A phenylalanine sits on a helix of the target, an ABM domain-containing protein from Micromonospora, offering a nonpolar patch among charged neighbors. A second helical stretch completes the site, and the binder is a nanobody. All structures and binding effects described here come from calculation, not experiment.

Target sequence: MATMVMFITKFTVKGEPEQFEKFFAEHAGFMSSQPGFVSFQLVRAAGDPHSYLNIGQWQTVEDQRRVTQSAEFRSHAATMRELVDVEAGVYLPVASAGQPL

Starting nanobody: QVQLVESGGGLVQAGGSLRLSCAASGSIFNILAMGWYRQAPGKQRELVATILRTGFALYADSVKGRFTISRDNAKNTVYLQMNSLKPEDTAVYYCRHVLEERGEAVEYWGQGTQVTVSS

This is the structural model for those sequences.
């Protein structure tokens, strides 16, 4: 049985945060159209206007891998590297509580 | 094999305009992105503008409001309209296309075209 996964990405913006946010919206439009996409939440560090985190949820690791290995994702990633430094990883759910945001 | 050919560079006075074009030739399928980079002597190559398959355009802060990128998908061609040129825009301008080939994103680069802006 496939397990839901989270693809978590830290962005450190090199230039203007507004340009990053506009491009991220375009990138998110691609991600959200892909089979297996569940949700994303892009957040900004409260004390650092250039630091962002995205928490993307996918139905399976296979879905996340297929999308991140796709040509269109890689094209977006190449453009993203002009705007930000990126650290990313795949995470498995361990615990949660409360209502969804 | 895919080749990119830039044109439209040259010498222009500050405040002037130039229009660059870059045509792709060869066996072309899915073009994911088209764009322009530039490199001044002694500097790293930097992004000027890129345009995605969707038509979404992104610009370096230094050219925003002055430069406009556009694409003609039927001709596999990208354009850069450069207005209000400044001496600091002097550089070699390189065309870049990102194509989807067998599920991979493949970058192609042109040979570059010189833009010189005199004060």
């Amino acid at each position: 049985m496939a397990t839901m996964v989270m693809f978590i990405t830290k962005f450190t913006v090199k230039g203007e945060p507004e340009q990053f946010e506009k491009f991220f919206a375009e990138h998110a439009g691609f991600m959200s159209s892909q089979p297996g996409f569940v949700s994303f939440q892009l957040v900004r560090a409260a004390g650092d206007p250039h630091s962002y985190l995205n928490i993307g949820q996918w139905q399976t690791v296979e879905d996340q891998r297929r999308v991140t290995q796709s040509a269109e994702f890689r094209s977006h990633a190449a453009t993203m590297r002009e705007l930000v430094d990126v650290e990313a990883g795949v995470y498995l759910p361990v615990a949660s509580a409360g209502q969804p945001l | 094999q895919v080749q990119l050919v830039e044109s439209g560079g040259g010498l222009v006075q500050a405040g002037g305009s130039l229009r660059l074009s870059c045509a792709a030739s060869g066996s072309i399928f899915n073009i994911l992105a088209m764009g322009w980079y530039r490199q001044a002597p002694g500097k790293q190559r930097e992004l000027v503008a890129t345009i995605l398959r969707t038509g979404f355009a992104l610009y370096a802060d230094s050219v925003k409001g002055r430069f406009t990128i556009s694409r003609d998908n039927a001709k596999n061609t990208v354009y850069l309209q450069m207005n209000s040129l400044k001496p600091e825009d002097t550089a070699v301008y390189y065309c870049r296309h990102v194509l989807e080939e067998r599920g991979e994103a493949v970058e192609y680069w042109g040979q570059g075209t010189q833009v010189t802006v005199s004060s």

Numbering runs sequentially along each chain, not by an antibody scheme. The phenylalanine is target F23, against which the binder's CDR2 residues L52 and F56 pack while also touching target E26. Binder CDR1 and CDR3 meet the second stretch around target A71 and S75. Mutations always belong to the binder, and each mutant is compared with the parent sequence, the best design so far.

## T54R/G103H/A105F

This mutant underperforms in silico. In CDR2, T54 hydrogen-bonds to target E26, whereas R54 leaves it for a salt bridge with target E72. In CDR3, H103 only grazes the target, and F105 trades target A71 for R74, A77 and A78. The new contacts may not repay the lost hold on E26.

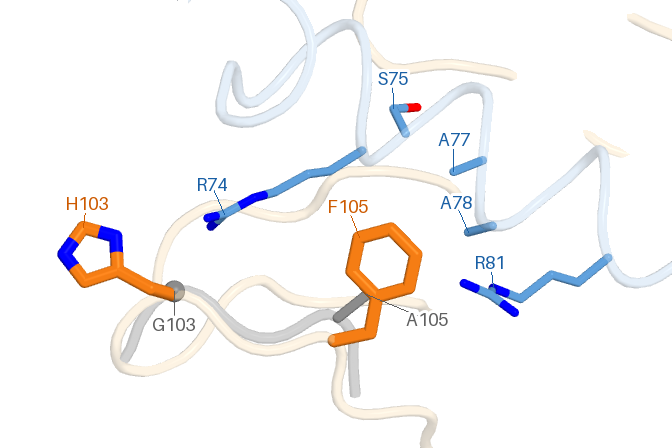
A105F and G103H near target R74, A77 and A78, with the old binder laid onto the new pose (old side chains gray, new orange, target blue). The close-ups each come from a single predicted structure, whose polar contacts are dashed; the text follows the consensus of the predictions, so the two can differ.

## L32P/F56W

Predicted binding is weaker with L32P/F56W. P32 in CDR1 keeps target A71 and S75 and adds E72, while W56 covers target K22, F23 and E26 as phenylalanine does. These similar contacts do not explain the decline.

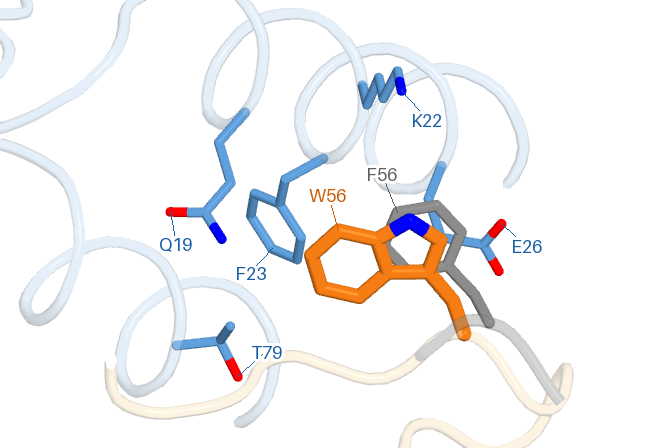
F56W beside target K22, F23 and E26.

## A33Q/R53Y/L58N

The calculation strongly disfavors this mutant and yields no reliable pose. A33 lies at the margin, but tyrosine cannot replace the salt bridge from R53 to target E72, and asparagine is a polar substitute for L58, which packs against target Q19 and L83. Either loss could matter.

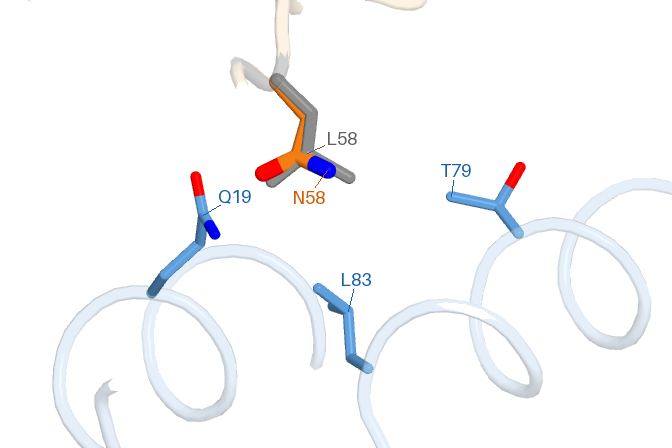
L58N near target Q19 and L83, with the mutant laid onto the earlier pose.

## L32V/V98T

Together these mutations are predicted to be harmless, though no improvement. V32 retains target A71 and S75, while T98 in CDR3 loosens its contact with S75. The pose shifts, bringing binder I31 against target A71 and E72, which may compensate.

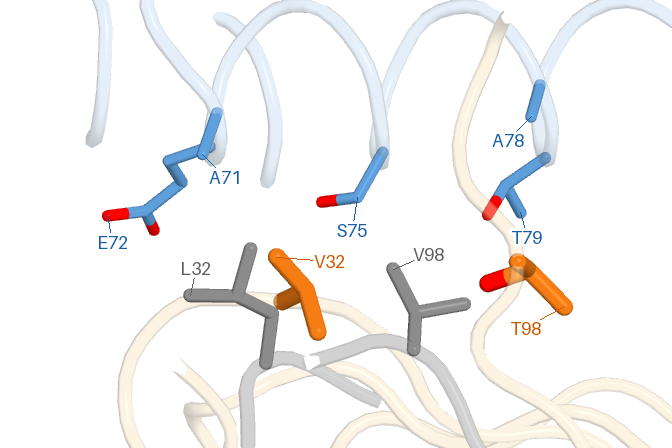
L32V and V98T with target A71, E72 and S75.

## R53D/E104Y

R53D/E104Y is predicted to bind far more weakly, and its placement is uncertain. E104 only brushes target A71, so the likelier cause is D53, which puts a negative charge where arginine pairs with the acidic target E72.

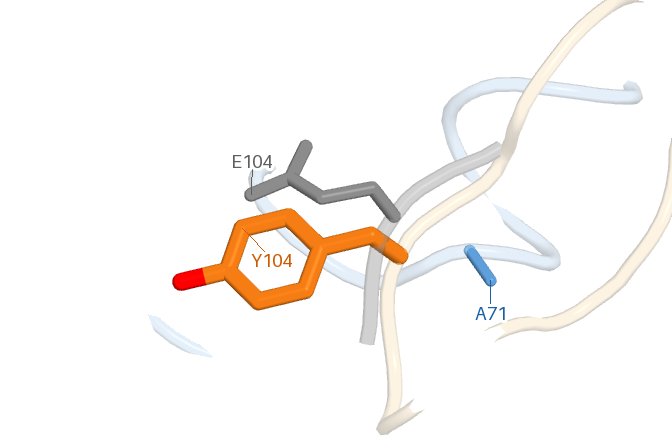
E104Y beside target A71.

## L52V/T54S/L58G

This mutant underperforms badly in silico, with no dependable pose. All three CDR2 side chains shrink, probably withdrawing packing from target F23 and E26 on one side and Q19 and L83 on the other.

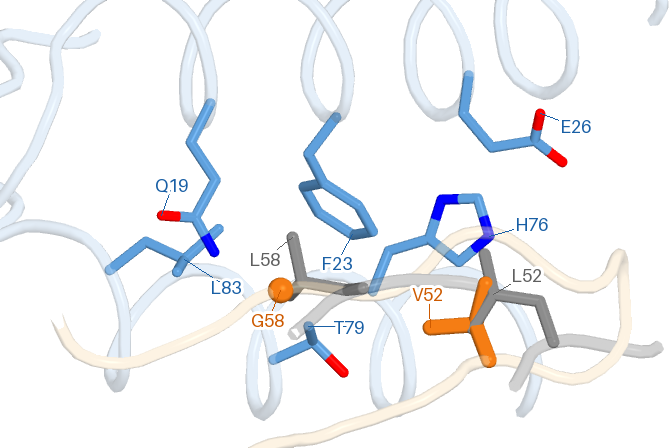
L52V and L58G with target Q19, F23, E26 and L83.

## T54N/L58Y/E107W

Predicted binding is much weaker for this combination, which cannot be placed with confidence. It alters the hydrogen-bond partner of target E26, enlarges the residue against target Q19 and L83, and adds bulk at the CDR3 margin near target A78. The effects cannot be separated.

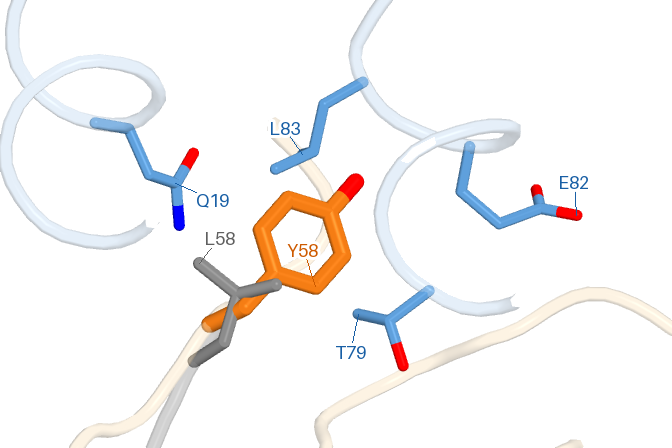
L58Y near target Q19 and L83.

## R96Y/E104F/A105F

The calculation rates this CDR3 mutant about level with the parent sequence. Y96 loses arginine's faint contact with target A78 and T79, F104 remains peripheral, and F105 adds target R74 to A71. Framework Y37 gains a hydrogen bond to target E82, without net benefit.

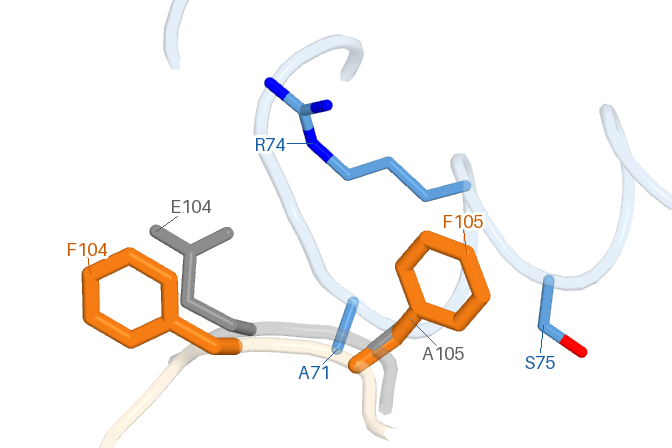
A105F and E104F near target A71, R74 and S75.

## R96Y/R102G/G103L

This mutant outperforms the parent sequence in silico. Position 103, previously marginal, now makes a backbone-to-backbone hydrogen bond with target A71, which G102 lightly touches. Y96 has no steady contact, and the bond from binder Y37 to target E82 reappears. Since R96Y brings no gain in the previous combination, a better-seated CDR3 tip is a plausible explanation. All three mutations are carried forward.

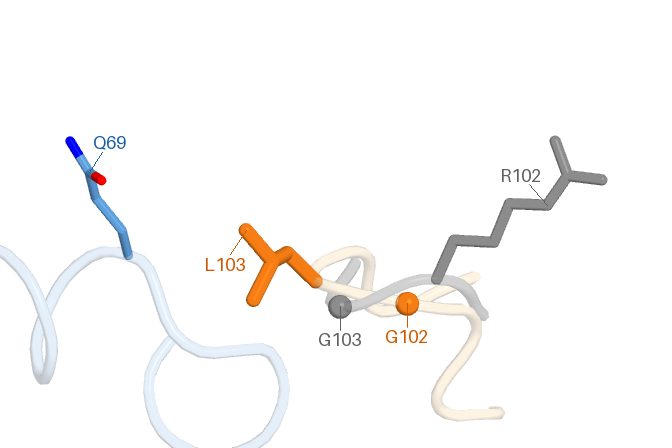
G103L and R102G near target Q69.

## R53Y/Y59W/L103K

These mutations are predicted to be very harmful, and no trustworthy pose emerges. The salt bridge from R53 to target E72 is again forfeited. The bonds from Y59 to target Q19 and from L103 to target A71 involve backbone, so their fate is harder to infer.

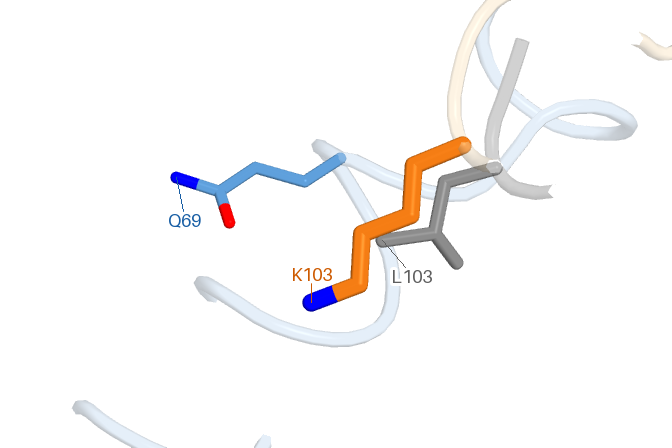
L103K near target Q69.

## F56N/G102L/L103V

The calculation strongly disfavors this mutant, leaving its pose unresolved. N56 removes the aromatic ring from target K22, F23 and E26. Replacing flexible G102 and branching the side chain at 103 could also strain the loop beside target A71.

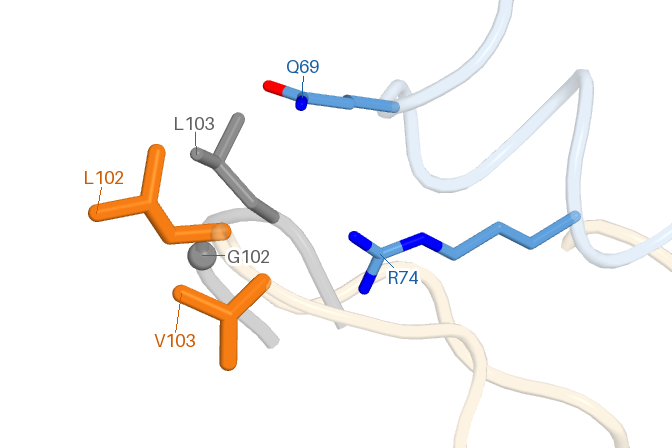
L103V and G102L near target Q69 and R74, with the mutant laid onto the earlier pose.

## T54K/L103E

T54K/L103E is predicted to bind more tightly. K54 still packs on target E26 but now forms a backbone hydrogen bond with it, as do binder R53, G55 and F56. The F56 ring also reaches target Q19, T79 and L83. In CDR3, E103 exchanges the bond to target A71 for a backbone hydrogen bond with R74.

Although the new charges suit their surroundings, neither makes a salt bridge, so the gain may come from how the loops settle. It comes despite binder Y37 and L47 losing contacts with target E82. Both mutations join the parent sequence.

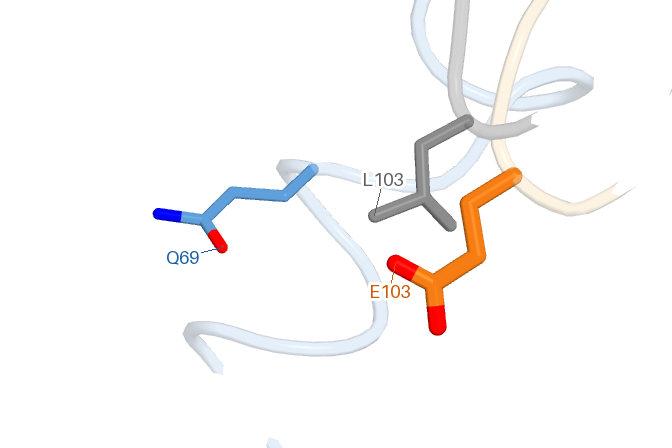
L103E near target Q69.

## L52F/L99V/E103L

Predicted binding is far weaker here, and the pose is undetermined. L99 has no steady target contact, and leucine at 103 is tolerated in an earlier parent sequence. Suspicion therefore falls on F52, which may crowd target F23 and E26.

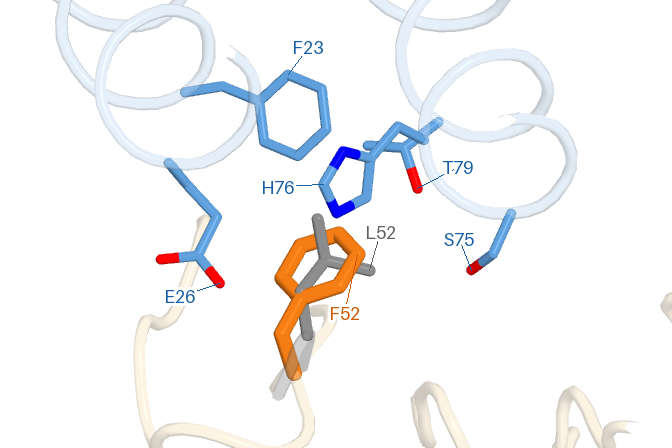
L52F beside target F23 and E26.

## L52F/K54Y/F56N

This CDR2 mutant underperforms by a wide margin in silico. F52 adds target T79, and Y54 extends to target G29, F30 and S33. N56 hydrogen-bonds to target E26 but abandons the phenylalanine's packing on Q19, K22, F23, T79 and L83, while binder L32 loses target A71 and S75. New peripheral contacts appear to be a poor exchange for that central packing.

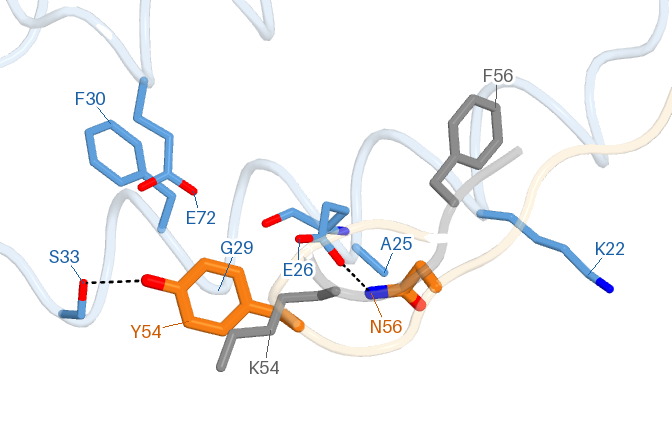
F56N and K54Y with target E26, G29, F30 and S33.

## T50R/A105V

The pair is predicted to be highly harmful and gives no credible pose. T50 in CDR2 just reaches target T79, and A105 packs on target A71. Because a larger residue at 105 is tolerated in one earlier mutant, poor accommodation of the long, charged R50 seems the likelier problem.

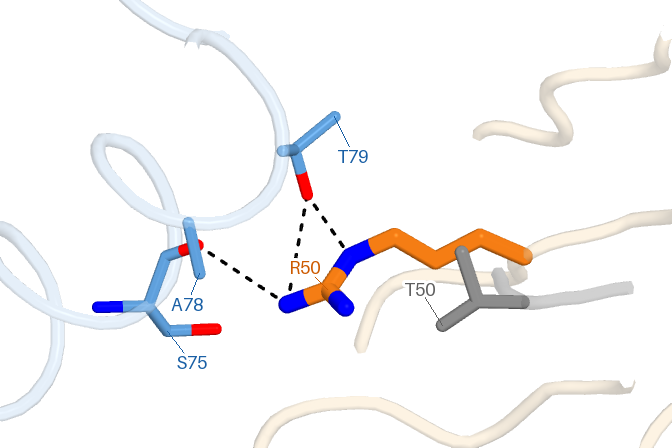
T50R near target S75, A78 and T79.

## L52V/R53H/F56Y

This mutant is predicted to bind much more weakly, with no well-defined placement. V52 offers target F23 less surface, H53 is shorter and mostly uncharged opposite target E72, and Y56 brings a hydroxyl into a largely nonpolar contact. Each could contribute.

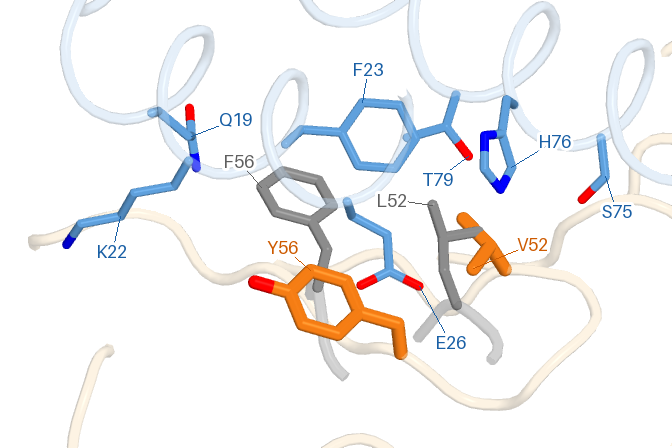
F56Y and L52V with target K22, F23 and E26.

## R53W/F56H

The calculation heavily disfavors R53W/F56H and settles on no firm pose. Tryptophan cannot form the salt bridge with target E72, and histidine presents a smaller, more polar ring to target F23.

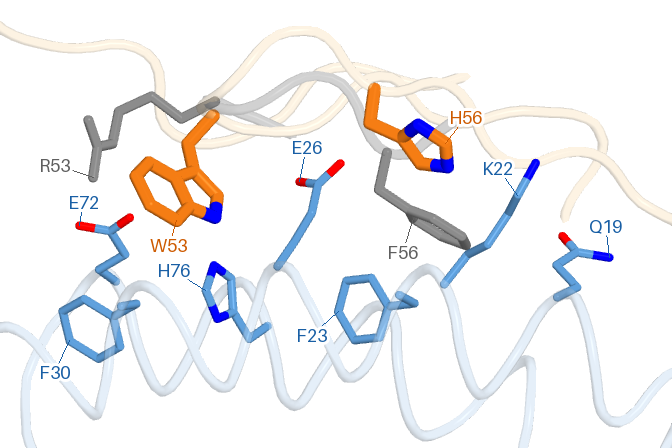
F56H and R53W with target F23, E26 and E72.

## K54P/A105Y

Predicted binding is much weaker with K54P/A105Y, and the pose is unreliable. Proline lacks an amide hydrogen and restricts the backbone, so it may disrupt the CDR2 turn around target E26. Y105 also adds bulk beside target A71.

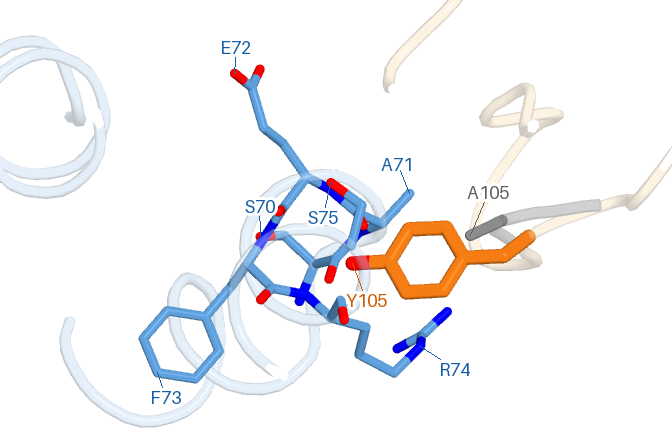
A105Y near target A71 and R74, with the mutant laid onto the earlier pose.

## What the target wants

The best design carries T54K/R96Y/R102G/G103E relative to the start. It is predicted to bind far more tightly, with moderate confidence in the modelled interface.

Final nanobody: QVQLVESGGGLVQAGGSLRLSCAASGSIFNILAMGWYRQAPGKQRELVATILRKGFALYADSVKGRFTISRDNAKNTVYLQMNSLKPEDTAVYYCYHVLEEGEEAVEYWGQGTQVTVSS

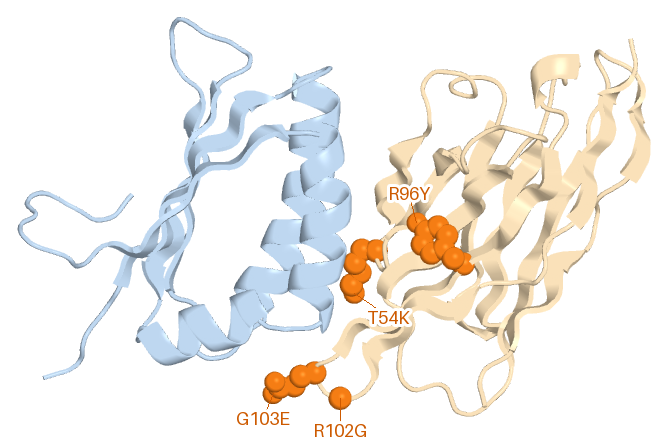
The final complex, with the target pale blue, the binder pale orange and side chains that differ from the start as orange spheres.

The predictions favor an interface carried by CDR2: leucine at binder position 52 and phenylalanine at 56 against target F23, arginine at 53 paired with target E72, and a turn from 53 to 56 that makes backbone hydrogen bonds with target E26. Lysine at 54 is compatible with that turn, and leucine is retained at 58, finally against target E82.

Along the second stretch, they favor an aliphatic residue at binder position 32 against target A71 and S75. The preferred CDR3 has glycine at 102 and glutamates at 103 and 104, which meet target R74 through a backbone hydrogen bond and a salt bridge, respectively.

The calculations argue against removing the charge at 53, resizing 52 or 58, replacing the ring at 56, or introducing proline at 54 or arginine at 50. Extra aromatic bulk in CDR3 shows no clear benefit. Every mutant combines several mutations, so these preferences for individual positions remain inferences.